The starting design was a 90-residue helical minibinder, set against a pentapeptide repeat-containing protein from a Euryarchaeota archaeon.

Target: MNETVAGLYIMLGENATLVQQLQSELVIQENLAIHWRDAAENNSANGWSNYLAGTDLSGADLTGALLVGASLYGTVLTHAYLGGVNLSDTDMRYADLRDAYLGYADLTGADTYQIRLDRVTWDNTICPDGTNSNDNGNTCVNNL

Starting binder: MKLSEKVLERIKEHQKEMAERVVKGKKYFPDIEDETLFFAFSNAKGLLLAGAANDEIDEETYKNIKKEIKKYLPSIDDKDLEKVLEIIRE

Co-folded model of the target and the binder:
Amino acid sequence: MNETVAGLYIMLGENATLVQQLQSELVIQENLAIHWRDAAENNSANGWSNYLAGTDLSGADLTGALLVGASLYGTVLTHAYLGGVNLSDTDMRYADLRDAYLGYADLTGADTYQIRLDRVTWDNTICPDGTNSNDNGNTCVNNL
Amino acid sequence: MKLSEKVLERIKEHQKEMAERVVKGKKYFPDIEDETLFFAFSNAKGLLLAGAANDEIDEETYKNIKKEIKKYLPSIDDKDLEKVLEIIRE
């Protein structure tokens, strides 16, 4: 990475505006690489994967994933497969789960402010309040 | 159980795209830490997606985004907020 940066500086060294743009990008890439490494070492299970805010995961297969305490703030999970997923204590404010499958998922303690749940498939889902969707008329929408 | 390779690659692609937005944002907010911009932009993107049913930013969505951004960038003014919105809508 540093060798590539140096090569670019030499090639563009007379254009200060372009050099500043490349410097900024490379510094940010280096800082993020350091943050990725530190997160992986400090929380090997969920370091970088704990922050999924604003991510488009529509249609993604997250079956059985361990996302305890993750940020899913405004995350798009439309049509996602979340069977058996552990979403306990997640930040799901503004998340979009329309048409998602949540059978056997655990939503205990999730923050669901403004969550979208139209046409979710519920089956033995643990609702944010800790109750079972099957005991709530096959839904969690009134047990958030 | 770990995330599948396909899902991990999709998350990594998102993180890379957001890092590029942070690069652009550092031109306007050079004193703000990279990670702080990353969190601020990610949450603002999430709010934009939640409110973007009709492609325009309605007043409620704008207010929510402003409130969320000010949590990370307390001295931001409305001109700066418009720049943030330009960056995250790309």
């Amino acid at each position: 990475m540093n060798e590539t940066v140096a090569g670019l500086y030499i090639m563009l060294g007379e254009n200060a505006t372009l050099v500043q743009q490349l410097q900024s990008e490379l510094v940010i890439q280096e800082n993020l690489a350091i943050h990725w490494r530190d997160a992986a070492e400090n929380n090997s299970a969920n370091g970088w994967s704990n922050y999924l805010a604003g991510t488009d995961l529509s249609g993604a297969d997250l079956t059985g994933a361990l996302l305890v305490g993750a940020s899913l703030y405004g995350t798009v999970l439309t049509h996602a497969y979340l069977g058996g997923v552990n979403l306990s204590d997640t930040d799901m404010r503004y998340a979009d789960l329309r048409d998602a499958y949540l059978g056997y998922a655990d939503l205990t303690g999730a923050d669901t402010y403004q969550i979208r749940l139209d046409r979710v498939t519920w089956d033995n889902t643990i609702c944010p309040d800790g109750t079972n969707s099957n005991d709530n008329g096959n839904t969690c929408v009134n047990n958030l | 159980m770990k995330l599948s390779e396909k899902v991990l690659e999709r998350i990594k692609e998102h993180q890379k795209e957001m890092a590029e937005r942070v690069v652009k944002g550092k031109k306007y907010f050079p004193d703000i830490e990279d990670e702080t911009l990353f969190f601020a932009f990610s949450n603002a993107k999430g709010l934009l997606l939640a409110g973007a049913a009709n492609d325009e930013i309605d007043e409620e969505t704008y207010k929510n985004i402003k409130k969320e951004i000010k949590k990370y960038l307390p001295s931001i003014d409305d001109k700066d907020l418009e720049k943030v919105l330009e960056i995250i809508r790309e």

The binder's first helix ran along the target's loop residues from Y51 to S58 and on to a target helix bearing I28 and L32. Its second helix lay across the target's Y51, Y73 and Y94, and its third reached Y73. All structures and effects described here were model predictions, plausible but untested by experiment. Every substitution was in the binder, and the starting design served as the first lead.

## Candidate 1: R10D+G46R

R10, in the first helix, formed a salt bridge with target D56 and hydrogen bonds to the D56 and S58 backbone. G46, in the second, grazed target G54, Y73 and G74. The complex was predicted to be far weaker than the current lead's, with no reliable placement of the binder. Aspartate probably repelled D56, and arginine may have crowded the glycine's site.

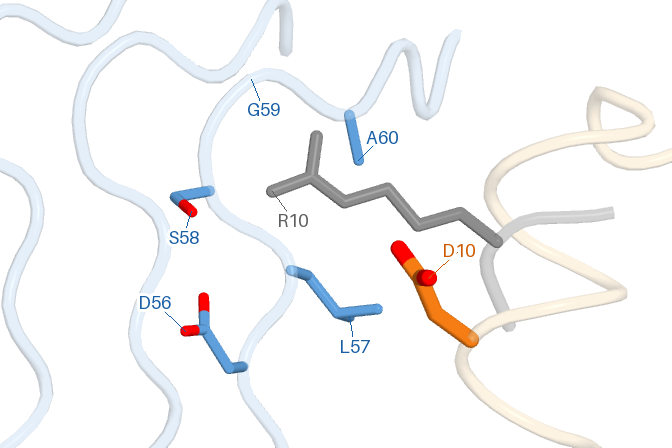
R10D beside target D56, L57 and S58, with the old side chain gray, the new one orange and target residues blue. These views use one predicted model apiece and draw its polar contacts as dashes; the text follows the consensus of the predictions, so the two can differ.

## Candidate 2: L3V+I11S+V22M

L3, near the N-terminus, touched target L62 and A65; I11 rested on target W48 and L52; V22 brushed target I28. The set was predicted to be strongly unfavorable, and its pose was uncertain. Small, polar serine may have given up useful hydrophobic contact.

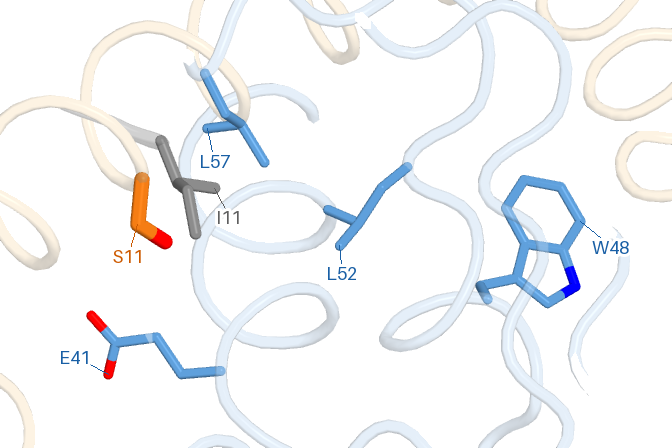
I11S with target W48, L52 and L57.

## Candidate 3: L3E+F38Y+N43D

Alongside the change at L3, this altered F38, which lay against target L32 and Y51, and N43, which hydrogen-bonded to Y51 and touched target Y73. Predicted binding worsened. Y38 added target W36 and D43 kept the asparagine's contacts, while E3 moved to target D61. Trading hydrophobic partners for a like charge was a plausible cost.

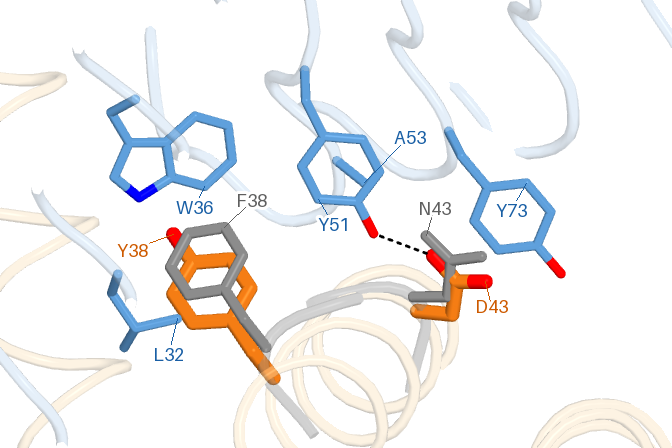
F38Y and N43D with target L32, W36, Y51 and Y73.

## Candidate 4: L8V+R10Q+E68Q

L8 touched target W48, R10 paired with target D56, and E68, in the third helix, leaned on target Y73. The variant was expected to bind much less tightly, and found no dependable pose. Glutamine, like aspartate, could not supply the salt bridge, which suggested a need for positive charge at position 10.

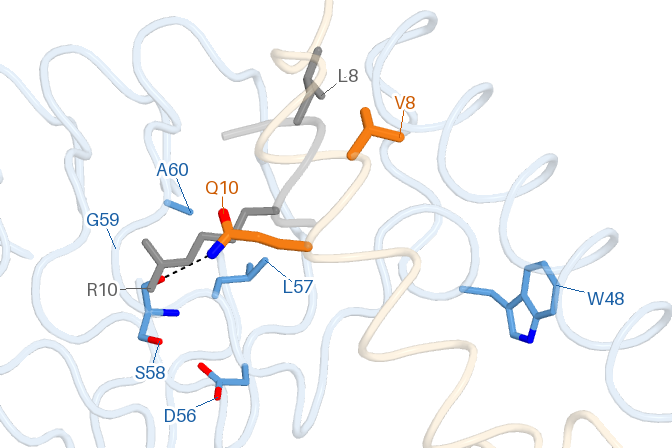
R10Q and L8V with target W48, D56 and S58.

## Candidate 5: L8F+I11L+L49P

L8 and I11 shared target W48, and L49 met target V76. The combination was computed to be highly unfavorable, leaving the interface undefined. Proline, lacking a backbone NH, may have distorted the second helix.

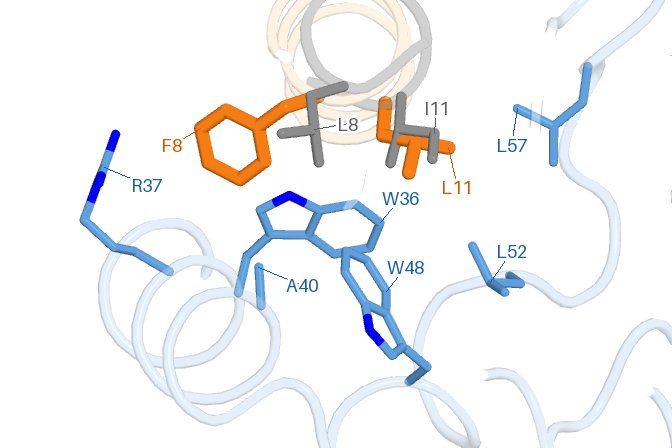
I11L and L8F with target W36, W48 and L52.

## Candidate 6: D34T+L47A+E68D

D34 touched target I28, L47 spanned target Y73 and Y94, and E68 adjoined Y73. Modelled binding fell sharply, and the binder's position was unclear. Shortening both L47 and E68 may have left the tyrosine rings poorly covered.

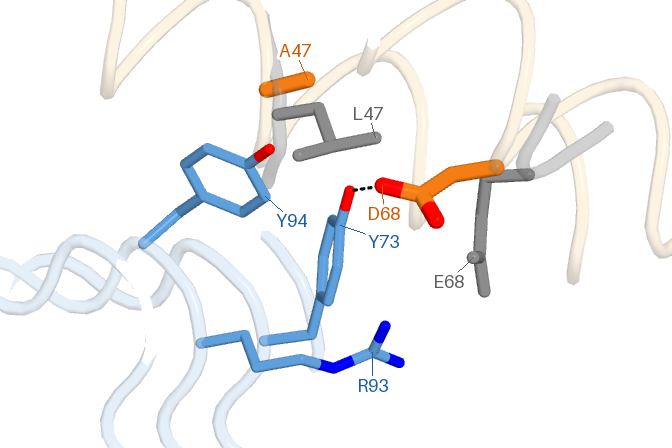
E68D and L47A with target Y73, R93 and Y94.

## Candidate 7: K26V+F39H+E68F

K26 lay against target I28, F39 against Y51 and E68 against Y73. The complex was predicted to be much weaker, with no trustworthy arrangement. Three separate contacts changed together, so the cause remained open.

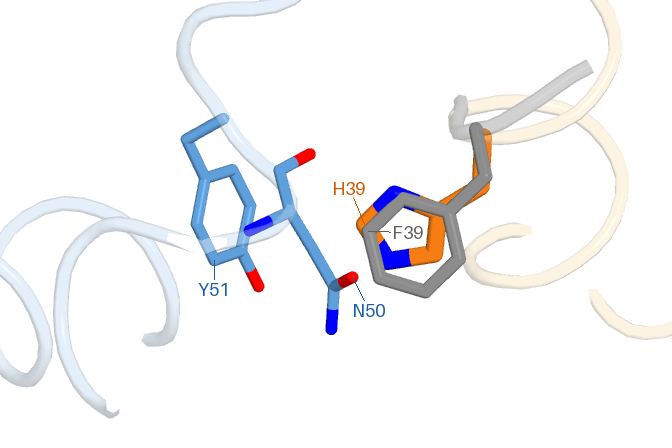
F39H with target N50 and Y51.

## Candidate 8: K26Q+K27N+Y72N

K26 and K27, late in the first helix, reached target I28 and Q21, respectively; Y72 had no lasting target contact. These substitutions were predicted to be very unfavorable, and the pose was unresolved. Removing two positive charges may have weakened attraction to this acidic target.

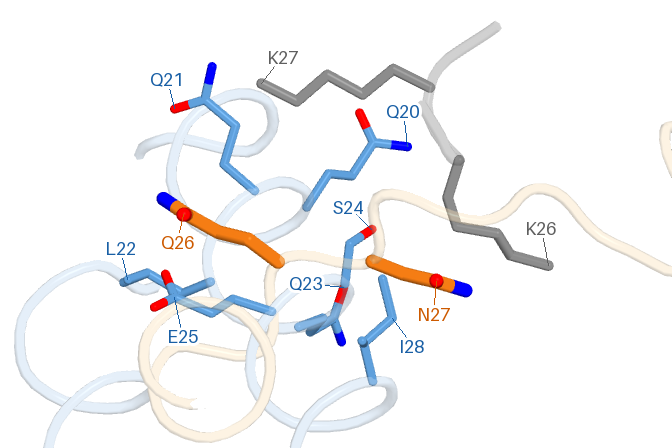
K27N and K26Q near target Q21, E25 and I28, with the variant laid onto the earlier design's pose.

## Candidate 9: M1T+L47T

M1 touched target G64, and L47 sat on target Y73 and Y94. Computed binding deteriorated greatly, without a credible docking position. Threonine, shorter and more polar than leucine, may have fitted the rings poorly.

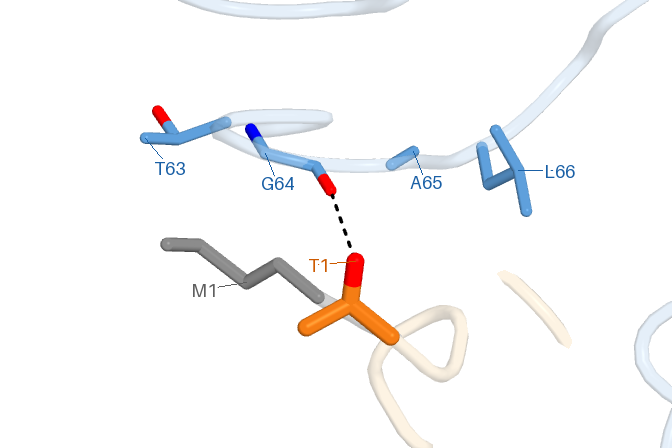
M1T with target T63, G64 and A65.

## Candidate 10: V22M+V23K+F38M

V22 skimmed target I28, V23 touched target E25 and I28, and F38 bridged target L32 and Y51. The variant was expected to bind less tightly. M22 gained a firmer hold on I28, but K23 had no steady partner, M38 lost Y51, and binder S42 left target A53. The losses apparently outweighed the gain.

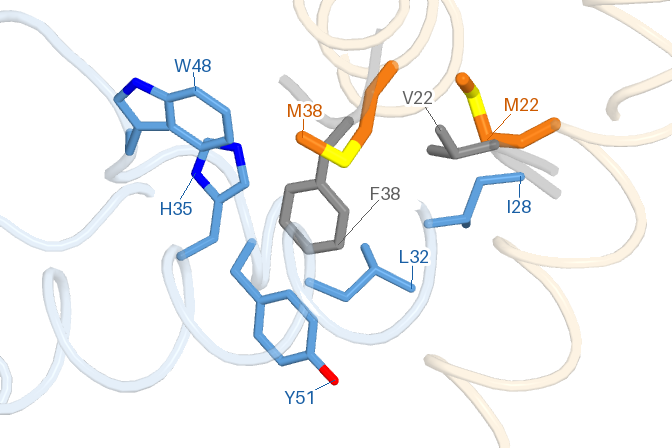
F38M and V22M with target I28, L32 and Y51.

## Candidate 11: M1Y+L47W

Large aromatics replaced M1, beside target G64, and L47, against target Y73 and Y94. The pair was predicted to be strongly unfavorable, with no settled pose. Smaller residues had also fared badly at position 47, hinting that leucine's size suited the site, though none was tested alone.

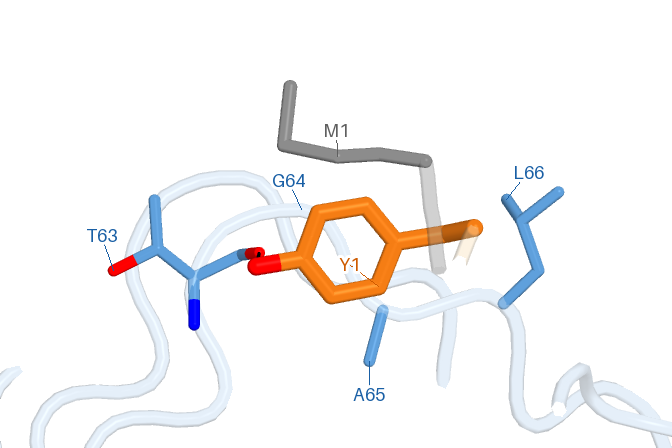
M1Y with target T63, G64 and A65.

## Candidate 12: V7T+Q15N+F39K

V7 only grazed target A60, D61 and L62. Q15 hydrogen-bonded to the target's Y51 backbone, and F39 lay against that tyrosine. Predicted binding improved, and this became the current lead. T7 formed a hydrogen bond to the D61 backbone, N15 shifted to target W36, and K39 kept contact with Y51, although binder F38 lost it. Threonine adds a hydroxyl to a valine-like shape, and lysine may have suited the acidic target, but their contributions could not be separated.

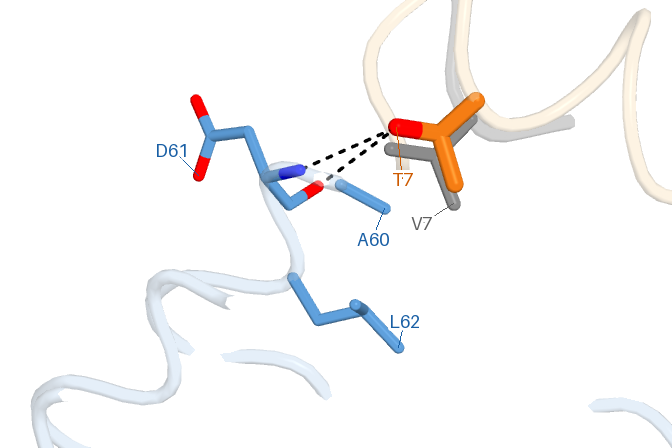
V7T with target A60, D61 and L62.

## Candidate 13: V22Y+G46N

In the new lead, V22 touched target L32, and G46 lay near target G54, Y73 and G74. The complex was computed to be far weaker, its geometry uncertain. As with arginine earlier, position 46 may have lacked room for a larger residue.

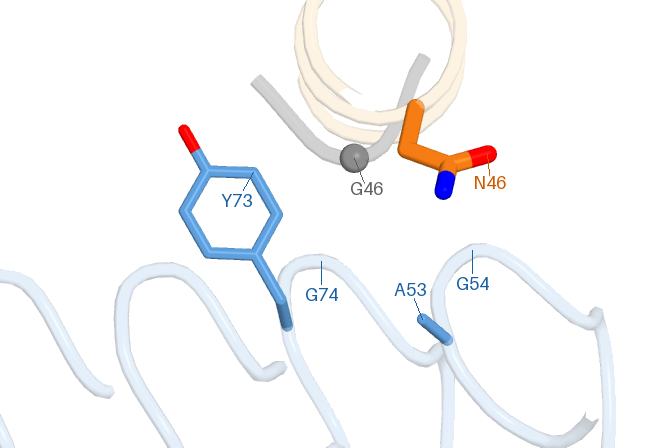
G46N with target G54, Y73 and G74.

## Candidate 14: K2L+L47A

K2 had no steady target partner, whereas L47 covered target Y73 and Y94. The pair was predicted to be highly unfavorable. L2 reached target G64 and binder E68 gained a salt bridge to target R93, but A47 lost Y94. Binder N43 also left target Y51 and Y73, and L49 left target V76, suggesting that the leucine had helped seat the second helix.

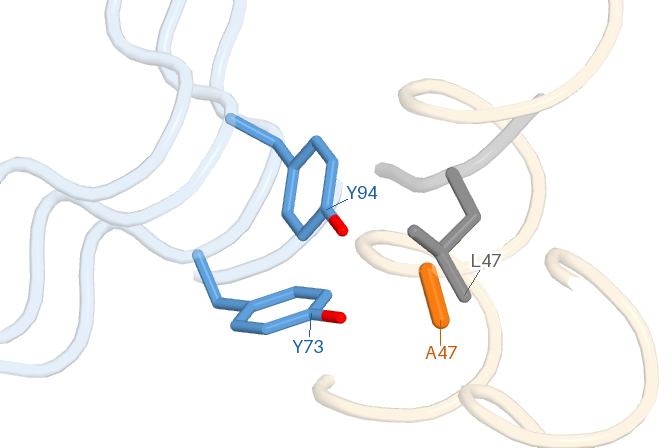
L47A with target Y73 and Y94.

## Candidate 15: I11L+L49R

I11 rested on target L52, and L49 on target V76. Modelled binding dropped steeply. L11 spread onto target W48, T55 and L57, and R49 hydrogen-bonded to the target's G54 backbone. However, binder K39 lost contact with target Y51, N43 lost its hydrogen bond there, and A50 left target Y94. The new contacts may have come at the cost of displacing the second helix.

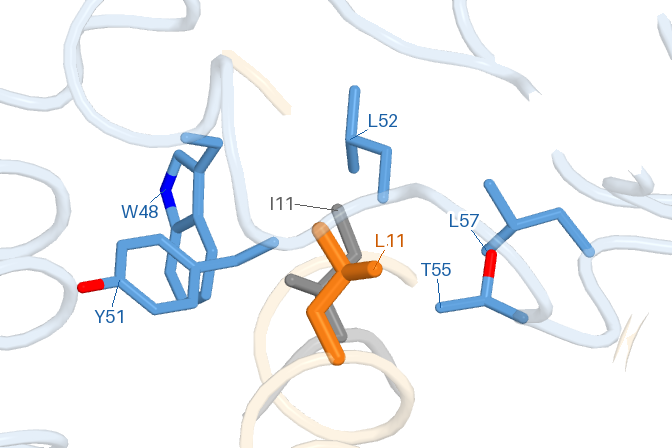
I11L with target W48, L52, T55 and L57.

## Candidate 16: L3I+F38W+E68W

L3 touched target L62, F38 lay on target L32 and W36, and E68 hydrogen-bonded to target Y73. The variant was expected to bind far less tightly. I3 moved to target A65, W38 exchanged L32 for Y51, and W68 scarcely reached Y73. Binder R10 also lost its salt bridge to target D56, so the bulkier rings may have shifted the whole binder.

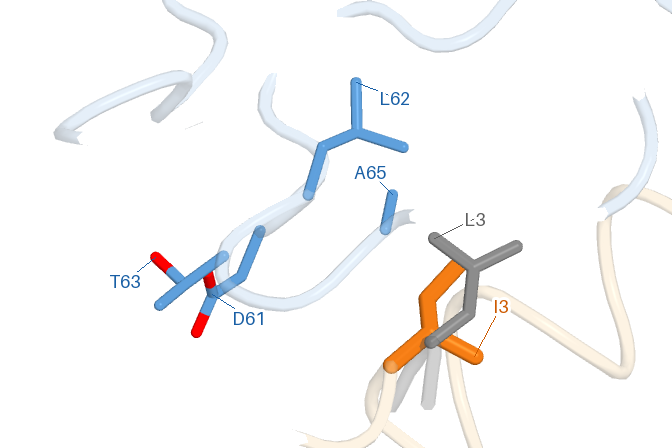
L3I with target D61, L62 and A65, with the old binder laid onto the new pose.

## Candidate 17: E13K+Y72F

E13, in the first helix, had no lasting target contact, and Y72, in the third, just brushed target Y51. The pair was predicted to be favorable and was carried into the current lead. Neither new residue gained a contact. Binder F38 regained Y51, while N15 left target W36 and V23 left target I28. The contacts did not explain the improvement, though added positive charge may have helped at long range.

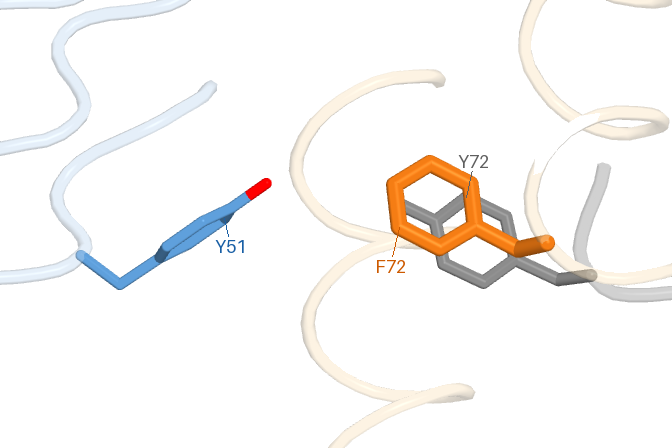
Y72F with target Y51.

## Candidate 18: N15R+E35M+L49K

N15 lay lightly against target W36 and Y51, E35 had no steady partner, and L49 touched target G54 and V76. Computed binding worsened. R15 and M35 both reached W36, and K49 hydrogen-bonded to the G54 backbone. Yet K49 lost V76, binder F38 lost Y51 and binder K45 lost G54, which probably offset those gains.

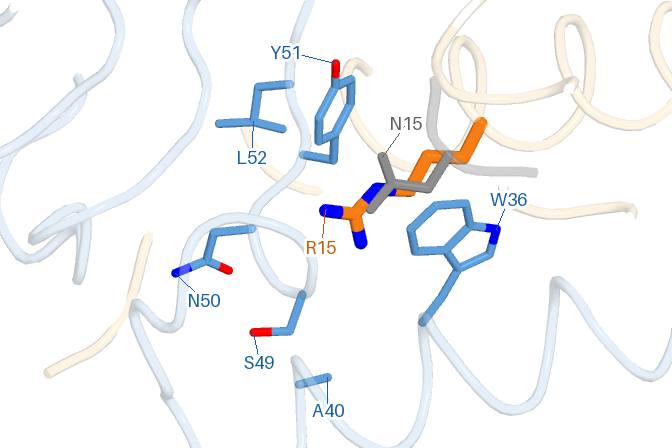
N15R with target W36, Y51 and L52.

## The resulting design

The best design was candidate 17, carrying V7T+E13K+Q15N+F39K+Y72F. It had a confidently modelled interface and was predicted to bind far better than the start.

Final binder: MKLSEKTLERIKKHNKEMAERVVKGKKYFPDIEDETLFKAFSNAKGLLLAGAANDEIDEETYKNIKKEIKKFLPSIDDKDLEKVLEIIRE

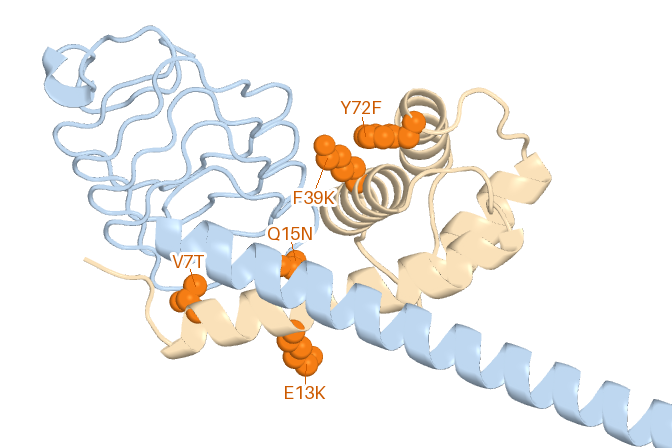
The final complex, with the target pale blue, the binder pale orange and the side chains that differ from the start as orange spheres.

## What the target favored

Substitutions always came in groups, so these preferences were inferences. Along the first helix, the predictions favored polar partners for the target's exposed loop backbone: arginine at binder position 10 for D56 and S58, and threonine at 7 for D61. Beside them, binder L3 and I11 supplied aliphatic contact with target L62 and L52.

The target's tyrosines carried much of the remaining interface. Binder F38, K39 and S42 surrounded Y51, with N43 providing a hydrogen bond. Binder L47 covered Y73 and Y94, E68 hydrogen-bonded to Y73, and L49 met target V76. The predictions favored keeping both leucines, with glycine at 46 where space appeared tight.

They disfavored sets that removed the charge at 10, resized 47, replaced F38 or E68, or put proline or a basic residue at 49. Added positive charge accompanied both improvements, at 39 and 13, but did not help everywhere. Extra contacts alone were no guide: the modelled complex fared best when substitutions left the arginine salt bridge and the second helix's seat on the tyrosines intact.